Interviewer: How does an antibody grip a surface that mixes acidic side chains, exposed backbone and small hydrophobic patches? That is the problem at this site on MqsR, an mRNA interferase toxin from Escherichia coli.

The target is: MEKRTPHTRLSQVKKLVNAGQVRTTRSALLNADELGLDFDGMCNVIIGLSESDFYKSMTTYSDHTIWQDVYRPRLVTGQVYLKITVIHDVLIVSFKEK

The starting antibody Fv is: VH: QVQLQESGPGLVKPSETLSLTCTVSGFSSSPRQIHWVRQAPGKGLEWLGVILSSGRTGYNTPFTSRLTISVDTSKNQFSLKLSSVTAADTAVYYCARMGYSALDHWGQGTLVTVSS VL: EIVLTQSPDFQSVTPKEKVTITCRASQSVAKSLHWYQQKPDQSPKLLIKHASTLQSGIPSRFSGSGSGTDFTLTINSLEAEDAATYYCQQNLLKYMTFGQGTKLEIK

Predicted structure:
């Protein structure tokens, strides 16, 4: 399923990340590393998001009750595909060149 | 350990193209991002642009029409070309690697003088 | 474009004193603010990343703080070898920018 509104408000996402309630998949971490970013750098990108960076929200393949918010921020070298899930904390699911 | 070395002609004539090479060694894979930064004599640091290992580039706005950054991944060599130079382009030119979100390794720099 | 304004431009300092250098961004850069030291005739050297993370091999007398638009670099007990120019740099938004620099000299 897909929708054009964030499942979790961006203000809440930023609040969780600022409080350190954020983690990443290994694949997102490795992809960000290829872009020259460590985990704190990934978090800074999230803190710098605007609502206009939002692309879509979609459910996971394995569990249609779990929503993922997709953002496409533009960094100096181009757009990044940033996918997050929020249950109790922020999980960075994808962080890759678009 | 990562090492960066700039090379190229120290003297370039006005209106010609400044051409530099950055050779990167001491890592097991292509550098993540290579940045070019310059410093006019007695002045501050000025960011010129970046290239990713994928070949994507980003240029500082004043340089978008004159600057080309490229990579030869087989040699881990990065090139900077700045066309139509003037005396204002006289500077020390640095290449630097962005690892772990900051410019953590810098070359020693090379002075380029634009003079007739 | 994000403008980083450092203060002061220049400071003459006495060894063992505490020195504070500020960097103000024209827009929020979160904690994506880094500090570099450049000694005469040398390349810049990364001191602090992400506003407050001290890099390996950098003396503990250096510290950084701030987030958003207002940042500080502090040298808690200045040593003669700290005479250098210091730059802040941001890379949160589209373009990497540097502050204009702060030169420290020993009295």
């Amino acid at each position: 399923m897909e929708k054009r509104t964030p499942h979790t408000r961006l203000s809440q996402v930023k609040k969780l990340v600022n409080a350190g309630q954020v983690r990443t998949t290994r694949s997102a971490l490795l992809n960000a590393d290829e872009l020259g970013l460590d985990f704190d750098g990934m978090c800074n990108v999230i803190i710098g998001l605007s609502e206009s960076d939002f692309y879509k929200s979609m459910t996971t393949y394995s569990d249609h009750t779990i929503w993922q918010d997709v953002y496409r921020p533009r960094l100096v070298t181009g757009q990044v595909y940033l996918k997050i899930t929020v249950i109790h904390d922020v999980l960075i699911v994808s962080f890759k060149e678009k | 350990q990562v090492q960066l070395q700039e090379s190229g002609p120290g003297l370039v004539k006005p209106s010609e193209t400044l051409s530099l090479t950055c050779t990167v060694s001491g890592f097991s894979s292509s550098p993540r991002q290579i940045h070019w930064v310059r410093q006019a004599p007695g002045k501050g640091l000025e960011w010129l642009g970046v290239i990713l290992s994928s070949g994507r580039t980003g240029y500082n706005t004043p340089f978008t029409s004159r600057l080309t950054i490229s990579v030869d991944t087989s040699k881990n060599q990065f090139s900077l070309k700045l066309s139509s130079v003037t005396a204002a382009d006289t500077a020390v030119y640095y290449c630097a690697r962005m690892g772990y979100s900051a410019l953590d390794h810098w070359g020693q720099g090379t002075l380029v003088t634009v003079s007739s | 474009e994000i403008v980083l304004t450092q203060s002061p431009d220049f400071q003459s300092v006495t060894p063992k004193e505490k020195v504070t250098i500020t960097c103000r961004a024209s827009q929020s850069v979160a904690k994506s603010l880094h500090w570099y030291q450049q000694k005469p005739d040398q390349s810049p050297k990364l001191l602090i990343k992400h506003a407050s993370t001290l890099q390996s091999g950098i003396p503990s007398r250096f510290s950084g703080s701030g987030s958003g638009t207002d940042f500080t670099l502090t040298i808690n007990s200045l040593e003669a070898e700290d005479a250098a120019t210091y730059y802040c740099q941001q890379n949160l938004l589209k373009y990497m920018t540097f502050g204009q620099g702060t030169k420290l000299e020993i009295k």

Designer: Charges and polar groups need partners as they lose water, while hydrophobic groups need a close fit. The structures and binding changes here are all computed, with no measurement to confirm them. Antibody residues are labelled heavy or light and numbered sequentially along each chain, not by an antibody scheme; all others are MqsR's. Each design is compared with the template, the best so far.

Interviewer: Is heavy p.Ser53Asn + light p.Ser32Leu + light p.Lys49Arg a gain-of-affinity combination?

Designer: No, it reduces predicted affinity. Light 32 still rests against Asn44, light 49 still pairs with Asp38, and heavy 53 has no lasting contact either way. Elsewhere, heavy Arg32 gains a salt bridge to Glu34 but loses its packing and backbone hydrogen bond with Asp33. No single swap can be blamed.

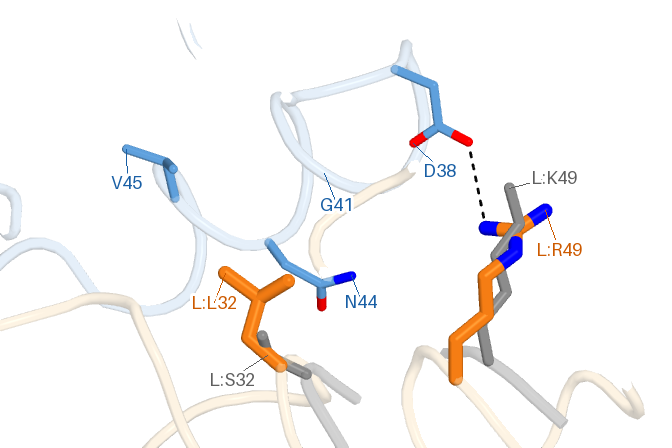
Light p.Ser32Leu + light p.Lys49Arg near target Asp38 and Asn44, with old side chains gray, new ones orange and target residues blue. Dashes in these pictures mark polar contacts in a single prediction; a bond that most other predictions lack is treated as absent in the text.

Interviewer: Is heavy p.Arg32Asn + heavy p.Arg56Thr + heavy p.Ser101Ile better, worse or the same as the template?

Designer: Far worse, by prediction. In the template, these arginines form salt bridges with Asp33 and Glu97, and heavy Ser101 hydrogen-bonds to Gly36 and Asp38. Removing partners for so much acidic surface is plausibly costly, but the variant cannot be placed reliably, so its contacts are unknown.

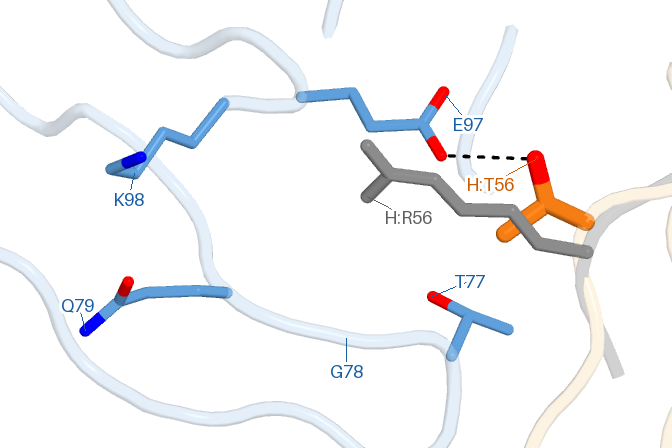
Heavy p.Arg56Thr with target Thr77, Glu97 and Lys98.

Interviewer: Does heavy p.Ser54Asn + heavy p.Arg56Lys + light p.Ser32Asn make the antibody stickier?

Designer: No, less sticky in the model. Heavy Lys56 keeps the Glu97 salt bridge but lacks arginine's hydrogen bond to the Lys98 backbone. Light Asn32 adds a hydrogen bond to Asn44, and heavy 54 still only grazes the target. The antibody also shifts position, which obscures the cause.

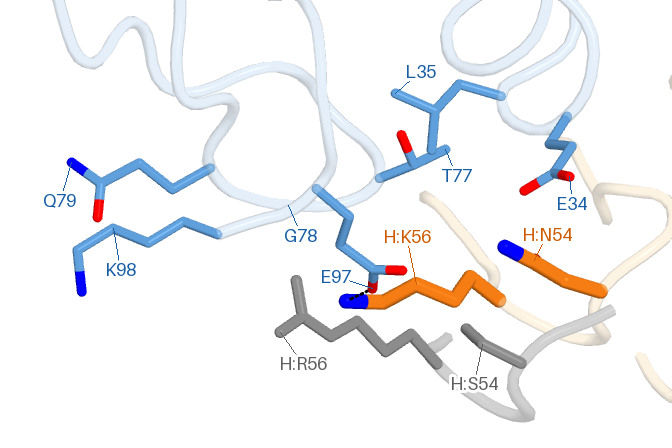
Heavy p.Arg56Lys + heavy p.Ser54Asn with target Glu34, Glu97 and Lys98.

Interviewer: Characterise the binding outcome of heavy p.Arg32His + heavy p.Gly58Leu + light p.Lys94Ile.

Designer: Predicted binding is greatly impaired. Heavy Arg32 pairs with Asp33 in the template, while heavy Gly58 and light Lys94 skim the loop around Val76. Lost charge or added bulk could be responsible, but there is no dependable model of this complex to check.

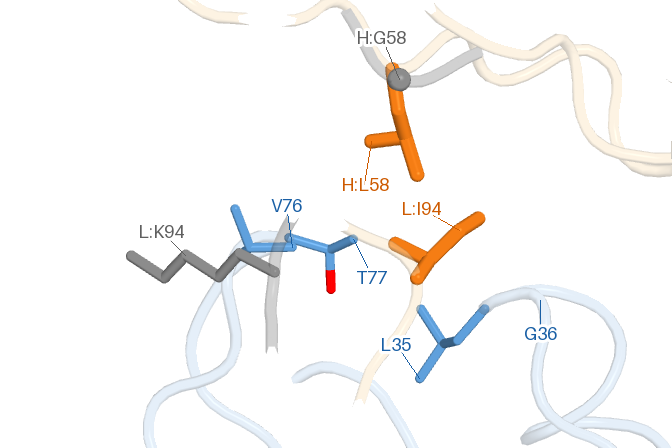
Light p.Lys94Ile + heavy p.Gly58Leu near target Val76 and Thr77, with the old binder laid onto the new pose.

Interviewer: Say whether light p.His50Tyr raises binding.

Designer: It doesn't; it lowers predicted binding. The histidine hydrogen-bonds to both Asp38 and Asn44. Tyrosine keeps the Asp38 bond and the contact with Asp40 but lets go of Asn44. The compact ring with two nitrogens probably bridges these partners better than a longer phenol.

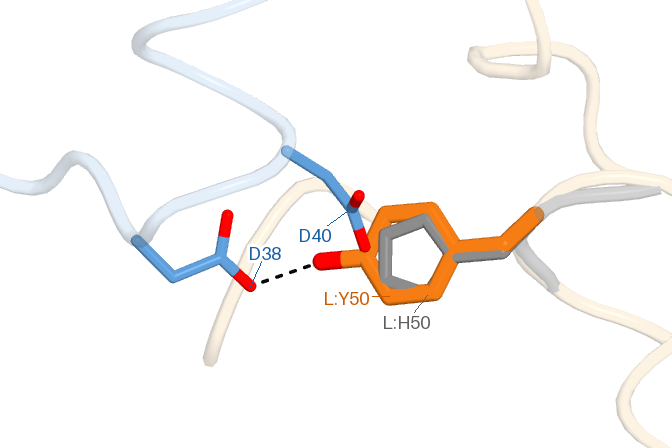
Light p.His50Tyr near target Asp38 and Asp40, with the old binder laid onto the new pose.

Interviewer: How would heavy p.Ser54Tyr change the interaction?

Designer: It is predicted to weaken it. The serine just brushes Glu97, and tyrosine finds no stable partner. Heavy Val50 loses touch with Val76 while the light chain gains contacts, so the explanation is unclear. The starting antibody remains the template.

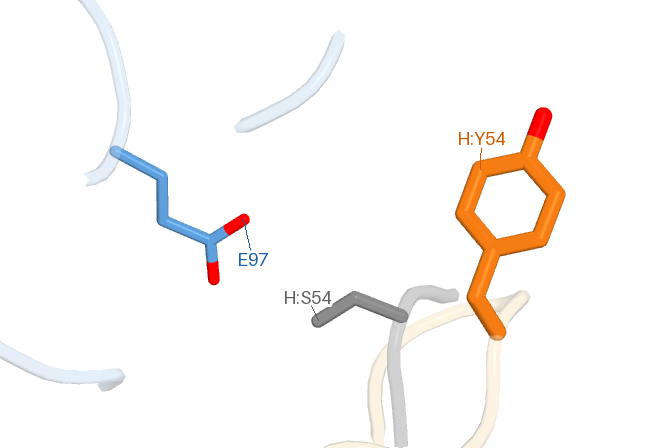
Heavy p.Ser54Tyr with target Glu97.

Interviewer: Is heavy p.Tyr100Arg + light p.Ser32Ala + light p.Lys94Glu a gain in affinity?

Designer: Yes, predicted affinity improves, and this becomes the template. Heavy Arg100, in CDR-H3, lies against Asp38 as tyrosine does and adds a backbone hydrogen bond to Gly36. Light Ala32 stays against Asn44, and light 94 goes from a glancing touch to packing against Leu75. Positive charge near Asp38 may help, but the swaps share the credit.

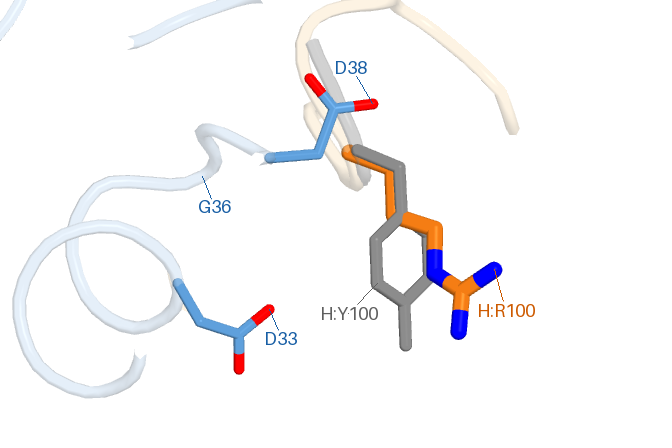
Heavy p.Tyr100Arg with target Asp33, Gly36 and Asp38.

Interviewer: Is heavy p.Gly58Asn better, worse or the same as that template?

Designer: Far better in the prediction, and it is carried forward. Glycine at this CDR-H2 position hardly reaches Val76, whereas asparagine hydrogen-bonds to its backbone. A short amide seems well suited to the exposed edge of that loop, even though heavy Ser54 loses a hydrogen bond to Glu97.

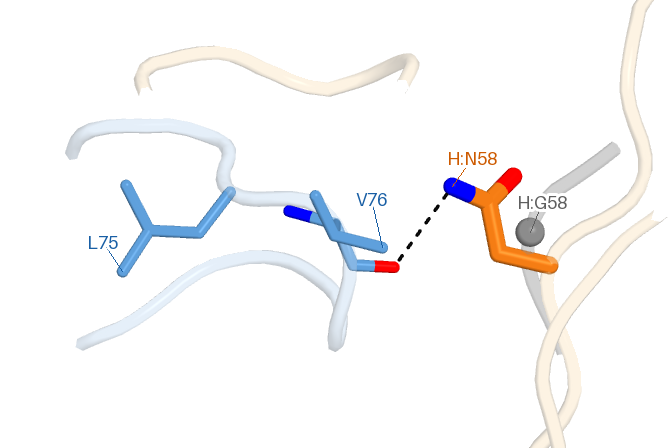
Heavy p.Gly58Asn with target Leu75 and Val76.

Interviewer: Does heavy p.Arg100Gly make it stickier?

Designer: No, it is modelled as about equally sticky, so arginine stays. Glycine gives up the packing against Asp38 but bonds to Gly36 through its backbone, and heavy Ser54 and heavy Arg56 gain hydrogen bonds. The charged side chain therefore looks dispensable here.

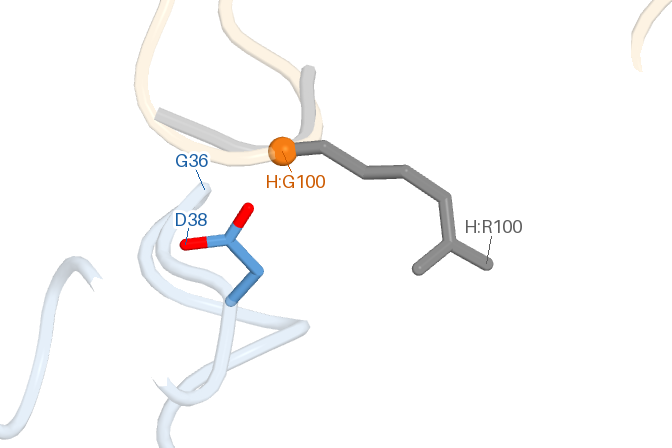
Heavy p.Arg100Gly with target Gly36 and Asp38.

Interviewer: Characterise the outcome of heavy p.Pro31Arg + heavy p.Arg32His + heavy p.Leu52Arg.

Designer: Computed binding is essentially unchanged, and the template stands. The Asp33 salt bridge passes from heavy 32 to the previously idle heavy 31. Heavy 52 trades packing against Thr77 for a salt bridge with Glu97. These exchanges may simply cancel.

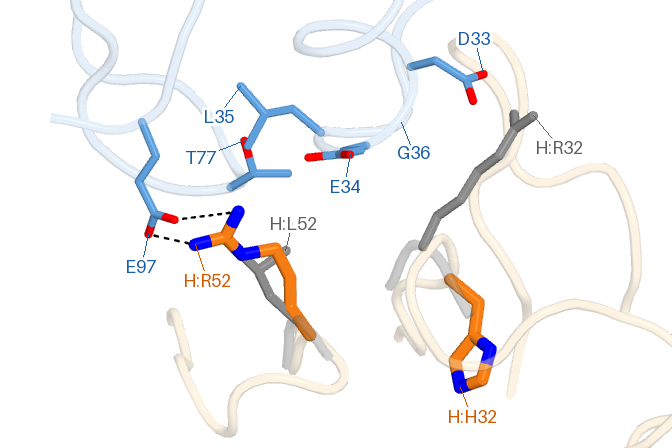
Heavy p.Leu52Arg + heavy p.Arg32His with target Asp33, Thr77 and Glu97.

Interviewer: Say whether heavy p.Arg32Leu + light p.Glu94Lys + light p.Tyr95Thr raises binding.

Designer: It doesn't; predicted binding is about flat. The Asp33 salt bridge disappears, but heavy Ser30 hydrogen-bonds to that aspartate, perhaps compensating. Light 94 sits against Arg74 with either charge, and light 95 goes from no settled contact to grazing Val76.

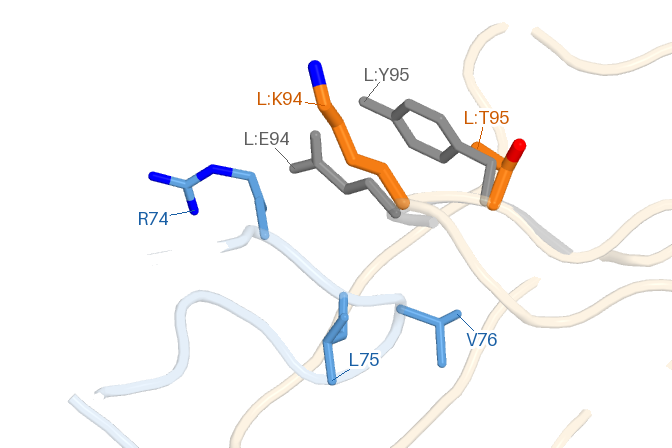
Light p.Glu94Lys + light p.Tyr95Thr with target Arg74, Leu75 and Val76.

Interviewer: How would heavy p.Arg32Leu + heavy p.Arg100Lys + light p.Glu94Lys change the interaction?

Designer: By prediction, it likely wouldn't, so the template holds. Heavy Ser30 again picks up Asp33 as the salt bridge goes. Heavy Lys100 keeps the contact with Asp38, and light Lys94 the one with Arg74, suggesting that both positions are tolerant.

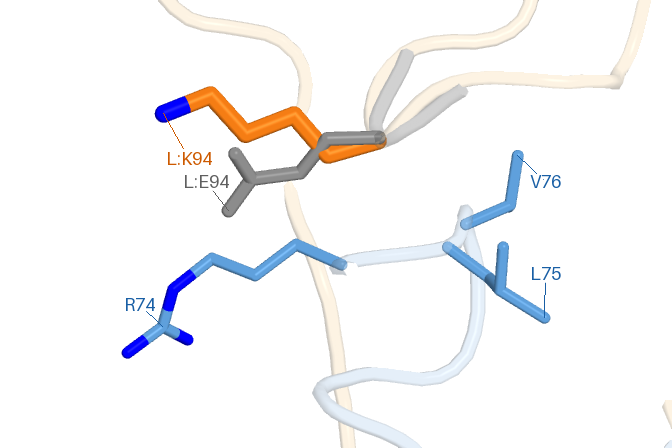
Light p.Glu94Lys with target Arg74, Leu75 and Val76.

Interviewer: Is light p.Leu92Ser a gain-of-affinity swap?

Designer: No, it reduces computed affinity. This CDR-L3 leucine presses against Asn44 in a target helix, while serine only skims Leu75. Serine is probably too small to cover that surface, and new heavy-chain contacts do not appear to make up for it.

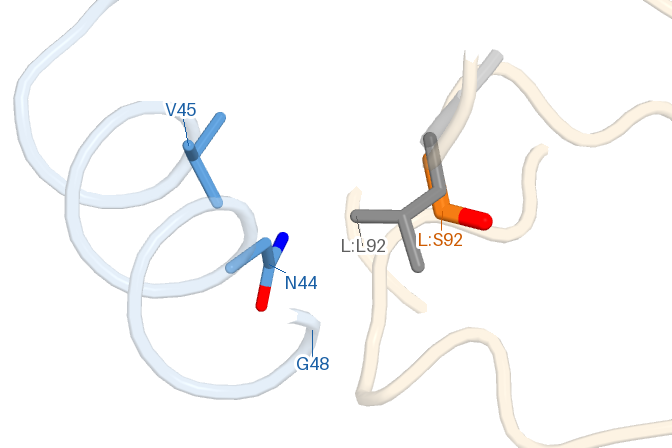
Light p.Leu92Ser with target Asn44, Val45 and Gly48.

Interviewer: Is heavy p.Leu52Arg + light p.Leu93Phe + light p.Met96Ile better, worse or the same?

Designer: Slightly better, as predicted, and it becomes the template. Heavy Arg52 adds a Glu97 salt bridge, this time keeping the Thr77 contact. Light Ile96 nestles against Val76, which methionine scarcely reaches, and heavy His35 joins it there. Light Phe93 preserves the backbone hydrogen bond to Val76. Charge pairing and closer packing may both contribute.

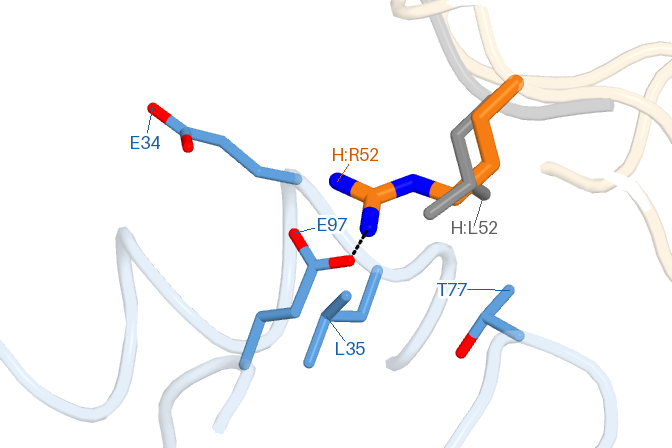
Heavy p.Leu52Arg with target Thr77 and Glu97.

Interviewer: Which design comes out best overall?

Designer: That one, predicted to bind far better than the start. It carries heavy p.Leu52Arg + heavy p.Gly58Asn + heavy p.Tyr100Arg + light p.Ser32Ala + light p.Leu93Phe + light p.Lys94Glu + light p.Met96Ile.

Its sequence is: VH: QVQLQESGPGLVKPSETLSLTCTVSGFSSSPRQIHWVRQAPGKGLEWLGVIRSSGRTNYNTPFTSRLTISVDTSKNQFSLKLSSVTAADTAVYYCARMGRSALDHWGQGTLVTVSS VL: EIVLTQSPDFQSVTPKEKVTITCRASQSVAKALHWYQQKPDQSPKLLIKHASTLQSGIPSRFSGSGSGTDFTLTINSLEAEDAATYYCQQNLFEYITFGQGTKLEIK

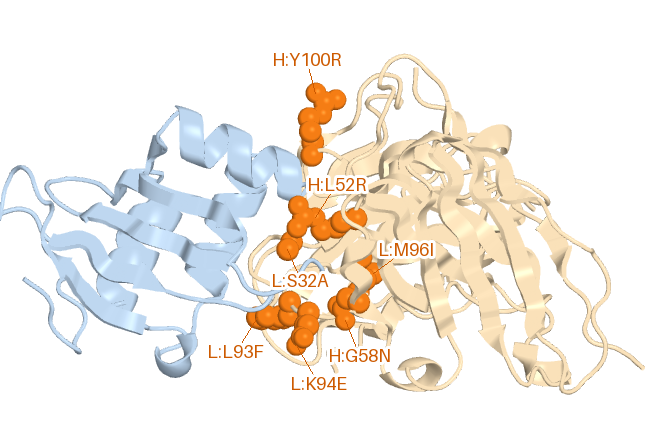
The whole final complex, with MqsR pale blue, the antibody pale orange and side chains that differ from the start as orange spheres.

Interviewer: What does this target want from a binder?

Designer: The predictions most clearly favor asparagine at heavy 58, bonding to the Val76 backbone, with heavy Trp47 and light Ile96 packed around that valine. They also favor histidine at light 50, bridging Asp38 and Asn44, and leucine's bulk at light 92 against the helix.

The acidic residues are met by positive or hydrogen-bonding partners: heavy Arg52 and heavy Arg56 for Glu97, light Lys49 and heavy Ser101 for Asp38, and heavy Arg32 or a neighbour for Asp33. Support for those comes only from combined swaps. Heavy 100 and light 94 look more forgiving.

The predictions argue against tyrosine at light 50 or heavy 54, shrinking light 92 to serine, and stripping several partners from the acidic surface at once.